# Editing a nanobody against a CPCC family cysteine-rich protein

The nanobody covered a mixed surface on its target, a CPCC family cysteine-rich protein from Flavobacteriaceae. Short strands and loops offered exposed backbone, while neighboring helices presented methionines, tryptophans and a pair of aspartates. All structures and outcomes here were computed, and none was confirmed by experiment.

Target: MRERKTFDTSKLSKEDLRLLESFHNRRRRINSFISKNDLKLTTCPGCGFPTFTEDWFHEICGVCNWQNDGQDDPHADEVWGGPNYKLSLTENRLNICRTLEEKSKALNGVAMQDPNEIMDVLKAHQKRMDSFDDDKMMNALRDDPIWEEWTKARKEVLNDLIKR

Starting nanobody: QVQLQESGGGLEQPGGSLRLSCATSGVTRLIYTIGWYRQAPGKQRELVATFLAGGIIDYADFVEGRFTISRDNAKNTVYLQMNGLRPEDTAVYYCHAAVEDGESFAYRSYWGQGTQVTVSS

Predicted starting complex, target first:
Amino acid sequence: MRERKTFDTSKLSKEDLRLLESFHNRRRRINSFISKNDLKLTTCPGCGFPTFTEDWFHEICGVCNWQNDGQDDPHADEVWGGPNYKLSLTENRLNICRTLEEKSKALNGVAMQDPNEIMDVLKAHQKRMDSFDDDKMMNALRDDPIWEEWTKARKEVLNDLIKR
Amino acid sequence: QVQLQESGGGLEQPGGSLRLSCATSGVTRLIYTIGWYRQAPGKQRELVATFLAGGIIDYADFVEGRFTISRDNAKNTVYLQMNGLRPEDTAVYYCHAAVEDGESFAYRSYWGQGTQVTVSS
């Protein structure tokens, strides 16, 4: 029997719907910024940040880990499987929005809205990740402490997207 | 110029074993993930097993301990040891790698050509 899965939206609270609207507002603002400035970027359908190239197919978002398989609206509730396994876009969007809200509370700040500031954060994050030596990383054993350092650095991007 | 080449597929009996190999070349940036997906006729491509950066190995639930992913860095090769094969494991198995890309804030995906695994019933 073939299993077909759709993320169950009947369980979404009013707060969840507000979070999803905040995702859509962010993505629209960044898309407008990309177009106005003729940037060679594409917003991630999973988090709304401008992480993909124009040749985005099968790229993995550096912010939210969504692997871009061509899924987007109106198919956001569907589970397409493949590289995203059991995750729908709606669920991914909620996970990121909830994480940003939690970090906003913890840092006494707000999720960053200005596309110029967001681009600055992403560029700084890319430089931070580029500071890891590729040859050393590729030769590191699974238990090398550099992996904990790398993982910690990678996760900082969501903190950096909170304006204090 | 990143290339992934799979080998080791074939025809096997239920309960049998196969070892798939994925040789990588042209990789000059950090590999974020490398592993195996499969696609049966009429079905979507699905994760089987993958290495993630940070030393984590992720297996799909259906593997149920039957498959083991391993890596030989000196040979730039990733393996999938498949034991206890079942007819439902029949699929094309693809190697996949996600590699850092200096032109974006994403990791670029690369796929091999696939290798056929057939388990008779």
């Amino acid at each position: 029997m073939r299993e077909r899965k759709t993320f169950d939206t009947s369980k979404l609270s009013k707060e969840d719907l507000r979070l999803l609207e905040s995702f859509h507002n962010r993505r629209r603002r960044i898309n407008s910024f990309i177009s106005k400035n003729d940037l060679k970027l594409t917003t991630c359908p999973g988090c709304g940040f401008p992480t993909f190239t124009e040749d985005w197919f099968h790229e993995i978002c550096g912010v939210c880990n969504w692997q871009n398989d061509g899924q987007d609206d109106p198919h956001a509730d569907e589970v397409w499987g493949g590289p995203n396994y059991k995750l729908s876009l709606t669920e991914n969007r909620l996970n990121i929005c909830r994480t940003l809200e939690e970090k906003s509370k913890a840092l006494n700040g707000v999720a960053m809205q200005d596309p110029n500031e967001i681009m600055d954060v992403l560029k700084a994050h890319q430089k931070r990740m580029d500071s890891f030596d590729d040859d050393k990383m590729m030769n590191a054993l699974r238990d090398d402490p550099i992996w904990e350092e790398w993982t910690k650095a990678r996760k900082e991007v969501l903190n950096d997207l909170i304006k204090r | 110029q990143v290339q992934l080449q799979e080998s080791g597929g074939g025809l096997e009996q239920p309960g049998g074993s196969l070892r798939l190999s994925c040789a990588t070349s042209g990789v000059t940036r950090l590999i974020y993930t490398i592993g195996w997906y499969r696609q049966a006729p009429g079905k979507q491509r699905e994760l089987v097993a993958t290495f993630l950066a940070g030393g984590i190995i992720d297996y799909a639930d259906f593997v149920e301990g039957r498959f083991t992913i391993s890596r030989d860095n000196a040979k730039n090769t990733v393996y999938l040891q498949m034991n206890g094969l079942r007819p439902e494991d029949t699929a094309v198995y693809y190697c996949h790698a996600a590699v850092e890309d200096g032109e974006s804030f994403a990791y670029r995906s690369y796929w091999g050509q696939g290798t056929q695994v057939t388990v008779s019933s």

Numbering runs sequentially along each chain, without an antibody scheme. Every edit was made on the nanobody, and each design was compared with the parent sequence, meaning the best one up to that point.

## Ser104→Thr + Phe105→Leu

Carrying these CDR3 edits, the binder was predicted to hold the target about as well as the parent sequence. Leu105 kept Phe105's packing on target Thr51, Leu122 and Gln126, but traded Met119 and Lys123 for His125 and lost the backbone bond to Thr51. Thr104 hydrogen-bonded to that residue's backbone instead of to target Gln126, perhaps compensating. Neither edit was kept.

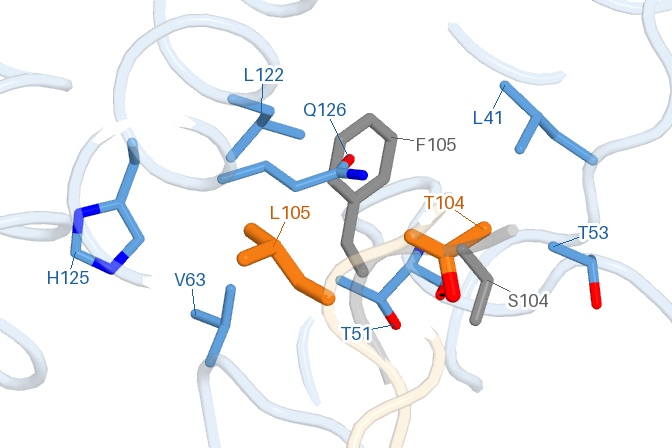
Ser104→Thr + Phe105→Leu near target Thr51, Leu122 and Gln126, with old side chains gray, new ones orange and target residues blue. Each close-up shows one of several predicted models, with close polar atoms joined by dashes; the text goes by what most predictions agree on, which may be fewer bonds.

## Gly55→Arg + Arg108→Asn

This pair rendered the binder less potent in the prediction, with no dependable pose. In CDR2, the Gly55 backbone had hydrogen-bonded to target Arg142, so an arginine here may have met repulsion. Arg108 in CDR3 had only grazed target Thr53 and Glu59. Both edits were dropped.

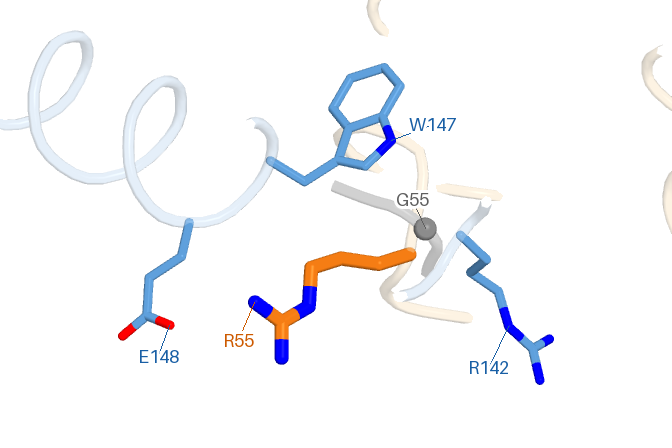
Gly55→Arg beside target Arg142, Trp147 and Glu148.

## Arg29→Glu + Phe105→Arg

This design was expected to come out far behind the parent sequence, and it could not be placed reliably. Arg29 in CDR1 had formed salt bridges with target Asp130 and Asp134, which glutamate would repel. Arg105 also brought charge to a largely hydrophobic site. Either could explain the loss.

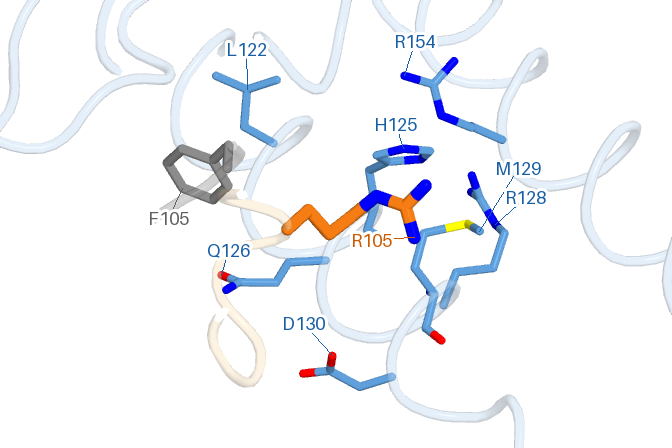
Phe105→Arg laid onto the earlier pose, near target Leu122, His125 and Gln126.

## Tyr32→Asp + Phe105→Ile

Following these edits, the binder was predicted to bind far less tightly, in an uncertain orientation. Tyr32 in CDR1 had rested against target Ile60, Trp150 and Arg154 and hydrogen-bonded to Asn65. Aspartate could hardly fill that space, and the β-branched Ile105 may have fitted poorly where a flat ring had been.

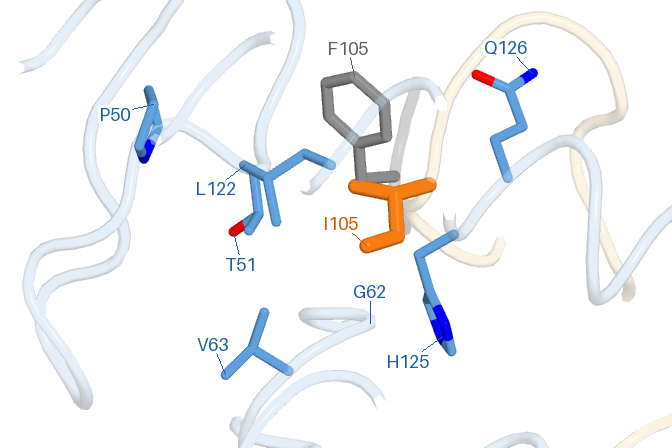
Phe105→Ile among target Thr51, Gly62, Leu122 and Gln126.

## Thr33→Val + Gly102→Ser

When this pair was modeled, the complex was greatly stabilized. Thr33 in CDR1 had only brushed target Ile60, whereas Val33 packed against it. Valine has threonine's shape with a methyl replacing the hydroxyl, which suits a nonpolar neighbor. In CDR3, Ser102 lost glycine's backbone bond to target Gln126, while framework Tyr37 gained a bond to target Gln67. Neither edit was tested alone, so they shared the credit and both entered the parent sequence.

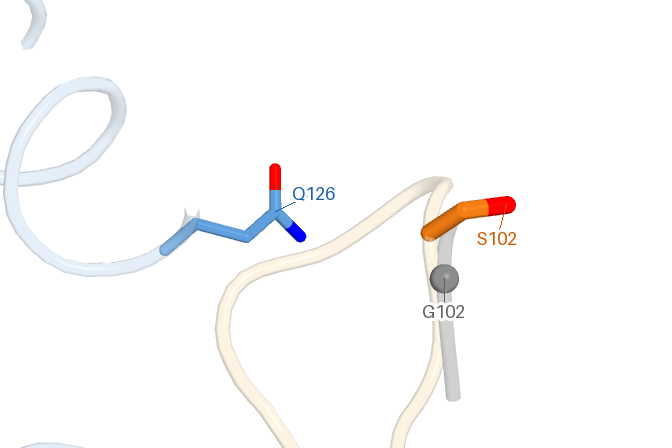
Gly102→Ser beside target Gln126.

## Arg108→Ile + Ser109→His

These CDR3 edits sharply weakened predicted binding and left the pose unresolved. Arg108 had lain against target Trp56, and Ser109 had touched target His58 and hydrogen-bonded to its backbone. A bulky histidine probably could not reproduce that close approach, though Ile108 may also have contributed.

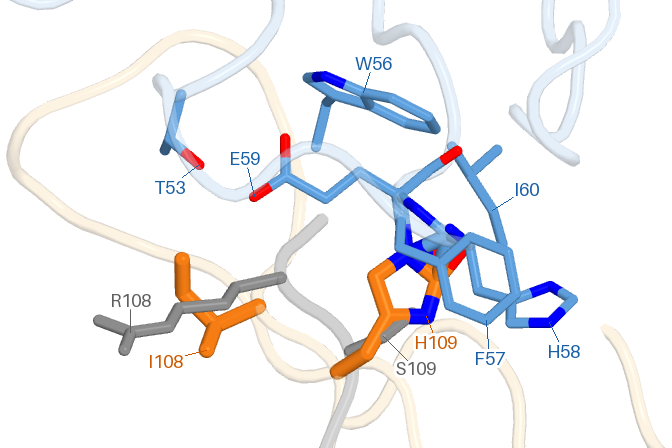
Arg108→Ile + Ser109→His near target Trp56, His58 and Glu59.

## Gly55→Ser + Phe105→Leu

With these edits, the modeled interaction was weaker than that of the parent sequence. Ser55 made fuller contact with target Arg142 than glycine had, but Leu105 no longer reached target Leu41, Met119 or Lys123, and binder Val33 slipped off target Ile60. Reduced hydrophobic packing was a plausible cause, although Leu105 had been tolerated alongside Thr104.

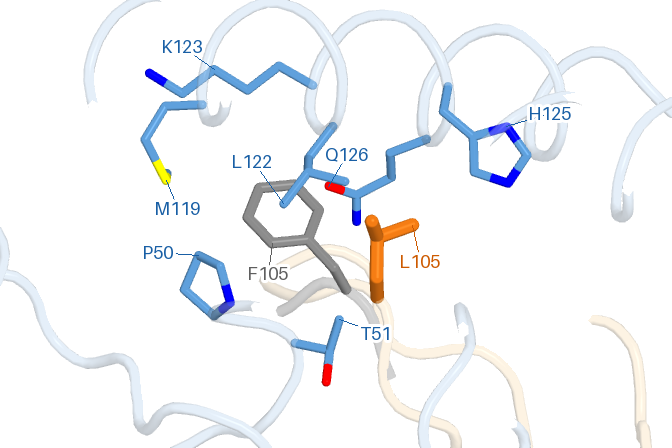
Phe105→Leu among target Thr51, Met119, Leu122 and Lys123.

## Gly54→Arg

This single CDR2 edit made the binder more potent in the prediction. Gly54 had scarcely reached target Arg142 and Trp147. Arg54 packed on the tryptophan and hydrogen-bonded to the backbone of Arg142, and binder Ser102 gained a backbone bond to target Gln126. Arginine's length and flat, hydrogen-donating tip apparently suited this spot despite the like charge nearby. It was carried forward.

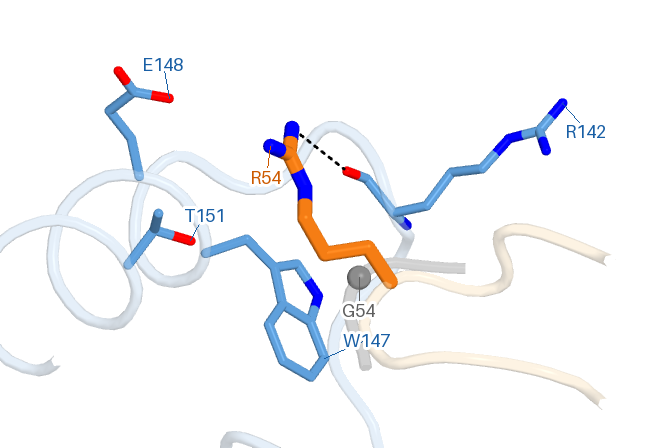
Gly54→Arg beside target Arg142 and Trp147.

## Glu100→Asp

Shortening this CDR3 side chain was expected to put the design far behind the parent sequence. Glu100 had sat near the like charges of target Asp130 and Asp134. Asp100 stayed near Asp130 and hydrogen-bonded to target Gln126, while binder Ser102 and Ser104 lost their backbone bonds to that glutamine. Binder Arg54 also lost its bond to target Arg142. The new contact seemed to come at the expense of the surrounding network.

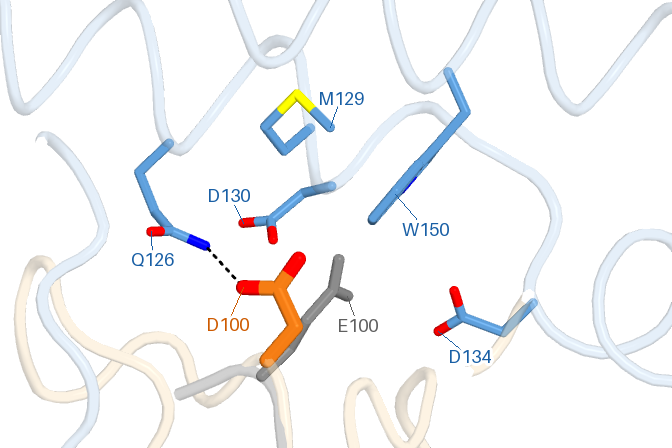
Glu100→Asp near target Gln126, Asp130 and Asp134.

## Leu30→Ile + Glu103→Pro

After these edits, predicted binding was far looser. Leu30 in CDR1 had packed on target Met137 and Trp150, but Ile30 reached only the methionine. Pro103 in CDR3 touched target Thr53, which glutamate had only skimmed. Binder Tyr32 and Val33 both left target Ile60, and new framework contacts formed with target Trp80 and Gly82, suggesting that the nanobody had shifted off its hydrophobic footing.

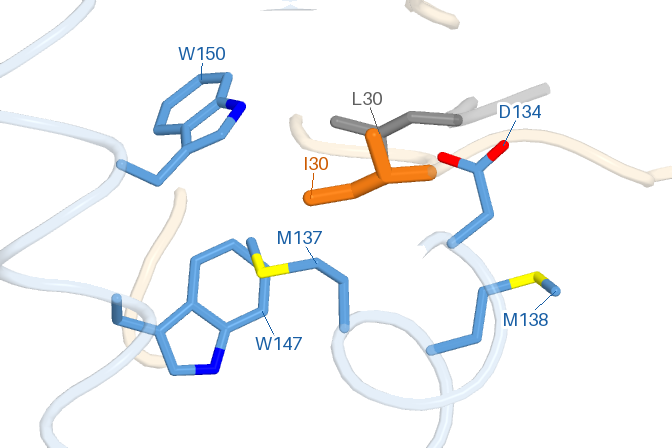
Leu30→Ile near target Met137 and Trp150.

## Arg54→Lys + Phe105→Leu

In the model, this pair greatly destabilized the complex. Lys54 kept the charge and the packing on target Trp147 but missed the backbone of Arg142. Leu105 again gave up target Leu41, Met119 and Lys123, along with the backbone bond to Thr51. Both conservative swaps shed contacts, and their costs could not be separated.

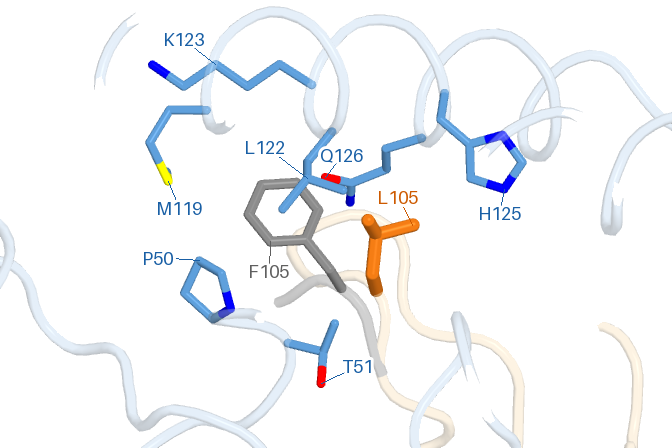
Phe105→Leu near target Thr51, Met119, Leu122 and His125.

## Arg54→Leu + Ala98→Val

These edits greatly weakened computed binding, and no trustworthy pose emerged. Leucine's side chain could not donate Arg54's hydrogen bond to the backbone of target Arg142. Ala98 in CDR3 had already packed against target Ile60, so valine may have crowded that contact.

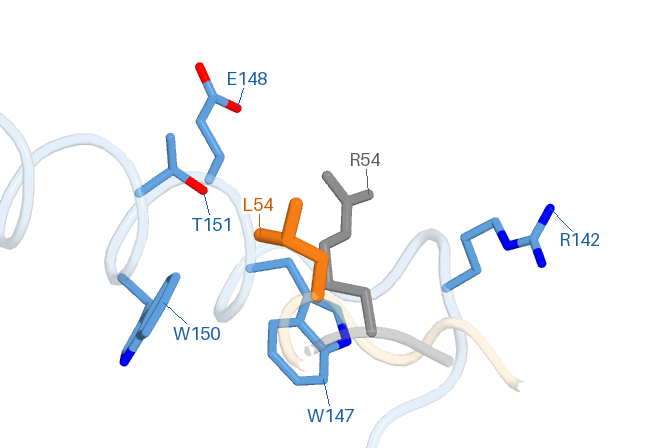
Arg54→Leu beside target Arg142 and Trp147.

## Ser104→Ala + Phe105→Tyr

Bearing this pair, the binder was predicted to interact far more weakly than the parent sequence, with its placement in doubt. Ser104 had bonded to target Gln126 through its backbone, which alanine could also offer. Suspicion therefore fell on Tyr105's extra hydroxyl, in a site lined by target Leu41, Met119 and Leu122, though this was not tested separately.

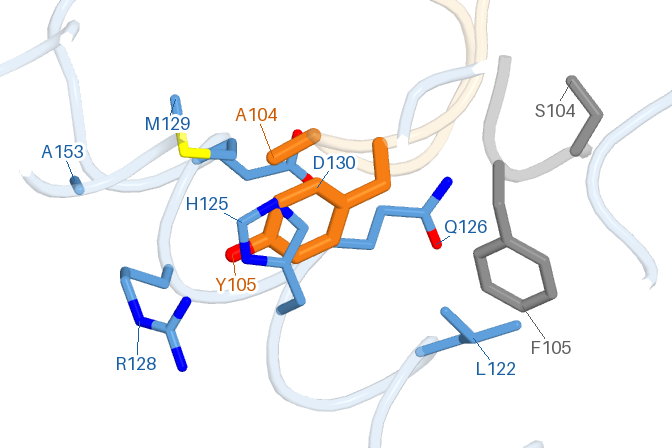
Ser104→Ala + Phe105→Tyr laid onto the earlier pose, near target Leu122, Gln126 and Met129.

## Ser104→Tyr + Arg108→Met

This combination left the binder far less potent by prediction, without a convincing pose. Tyrosine may have been too large for Ser104's place beside target Gln126. Arg108 had made only glancing contact with target Glu59, so its contacts explained little, although methionine did remove a complementary charge.

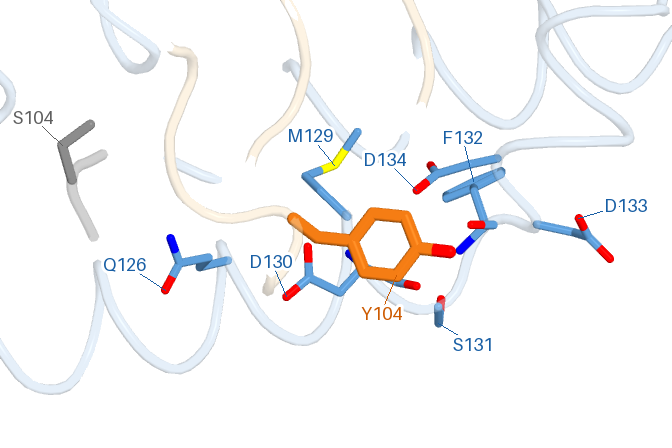
Ser104→Tyr laid onto the earlier pose, near target Gln126, Met129 and Asp130.

## Glu100→Ile + Tyr107→Glu

This design was expected to trail the parent sequence by a wide margin, and its binding mode was unclear. Tyr107 in CDR3 had packed on target Ile60, paired with its backbone and hydrogen-bonded to Arg154. Glutamate replaced that ring with a charge beside a hydrophobic residue. Ile100 removed an acid from near target Asp130 and Asp134, but any benefit was hidden.

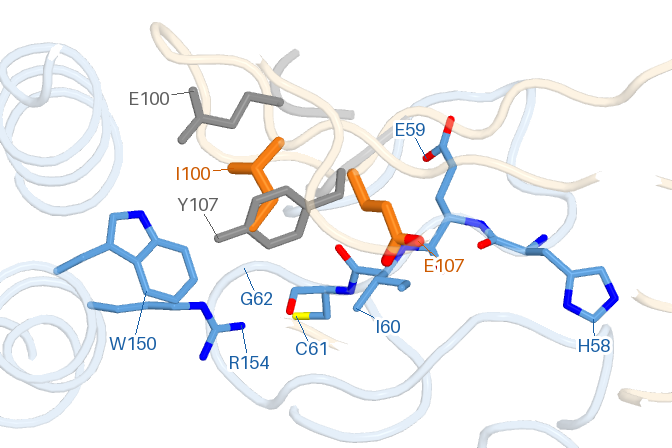
Glu100→Ile + Tyr107→Glu laid onto the earlier pose, near target Ile60, Trp150 and Arg154.

## Thr28→Arg + Tyr32→Asp

Following these CDR1 edits, the binder was predicted to grip far less tightly, and no pose was credible. Thr28 had only grazed target Asp134 and Met138. Tyr32 had packed on target Ile60, Trp150 and Arg154 and bonded to Asn65 and Arg154. Asp32 had now fared badly with two different partner edits, pointing to the missing ring as the likelier cause.

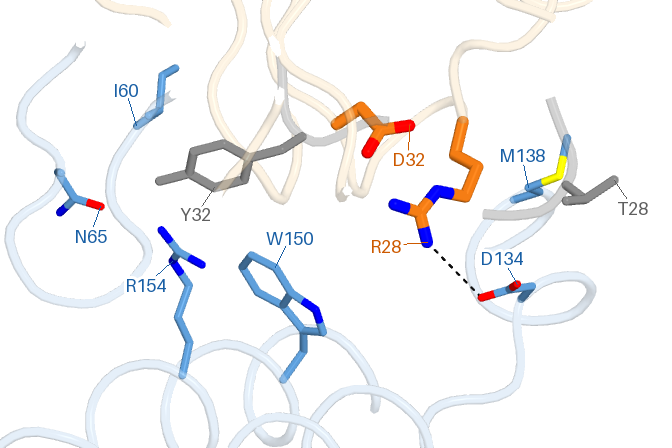
Thr28→Arg + Tyr32→Asp near target Ile60, Asn65, Asp134 and Trp150.

## Ala106→Ser + Tyr107→Phe

When these CDR3 edits were modeled, the complex became much more stable. Ser106 kept alanine's packing on target Phe52, lost the backbone bond to Thr51 and gained a hydrogen bond to Glu59. Phe107 gave up tyrosine's bond to target Arg154 but kept its hold on Ile60 and now packed on Trp150 and Arg154, suggesting that the ring mattered more than the hydroxyl. Binder Leu30 also gained a backbone bond to target Asp134. The edits were kept together, their separate contributions unknown.

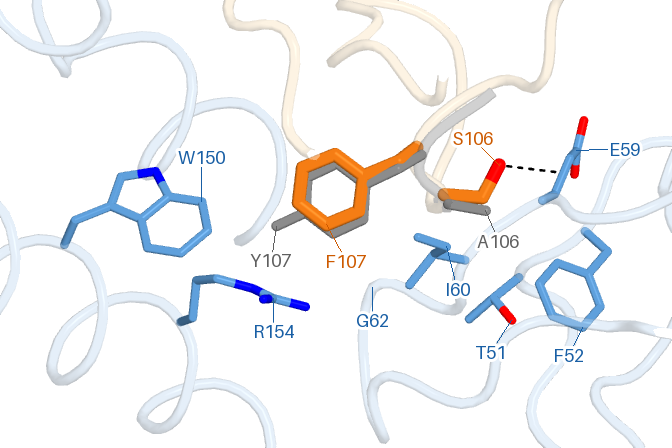
Ala106→Ser + Tyr107→Phe near target Phe52, Glu59, Ile60 and Trp150.

## The resulting nanobody

The best design combined Thr33→Val + Gly54→Arg + Gly102→Ser + Ala106→Ser + Tyr107→Phe. It was predicted to bind far better than the start, with a confidently modeled interface.

Final nanobody: QVQLQESGGGLEQPGGSLRLSCATSGVTRLIYVIGWYRQAPGKQRELVATFLARGIIDYADFVEGRFTISRDNAKNTVYLQMNGLRPEDTAVYYCHAAVEDSESFSFRSYWGQGTQVTVSS

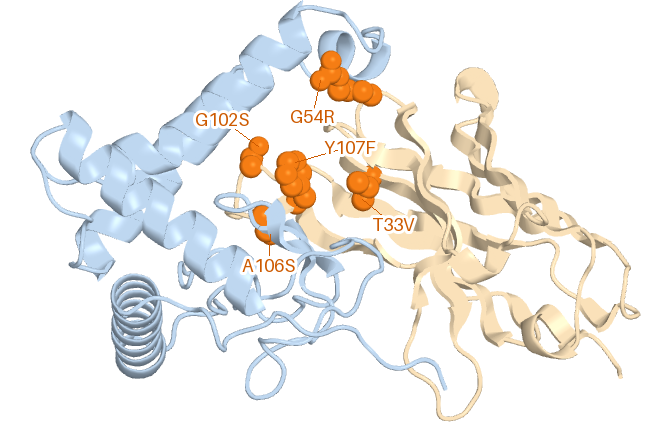
The whole final complex, with the target pale blue, the binder pale orange and side chains that differ from the start as orange spheres.

## What this target wants from a binder

The predictions favored close hydrophobic packing around target Ile60 and Trp150, supplied by binder Leu30, Tyr32, Val33, Ala98 and Phe107. Binder Phe105 filled the neighboring site at target Met119 and Leu122, and no design replacing it improved on its parent. The backbones of these two phenylalanines paired with target Gly62 and Ile60.

Among polar contacts, the models favored binder Arg29 against target Asp130 and Asp134, Arg54 against target Trp147 and the Arg142 backbone, and Ser106 and Arg108 beside target Glu59. Small residues at binder positions 55, 102, 104 and 109 persisted.

The predictions argued against acids at binder positions 29, 32 and 107, and against bulk at 55, 98, 104 and 109, though all that evidence came from paired edits. The clearest single warning was Glu100→Asp, where keeping the charge but shortening the side chain sharply reduced predicted binding.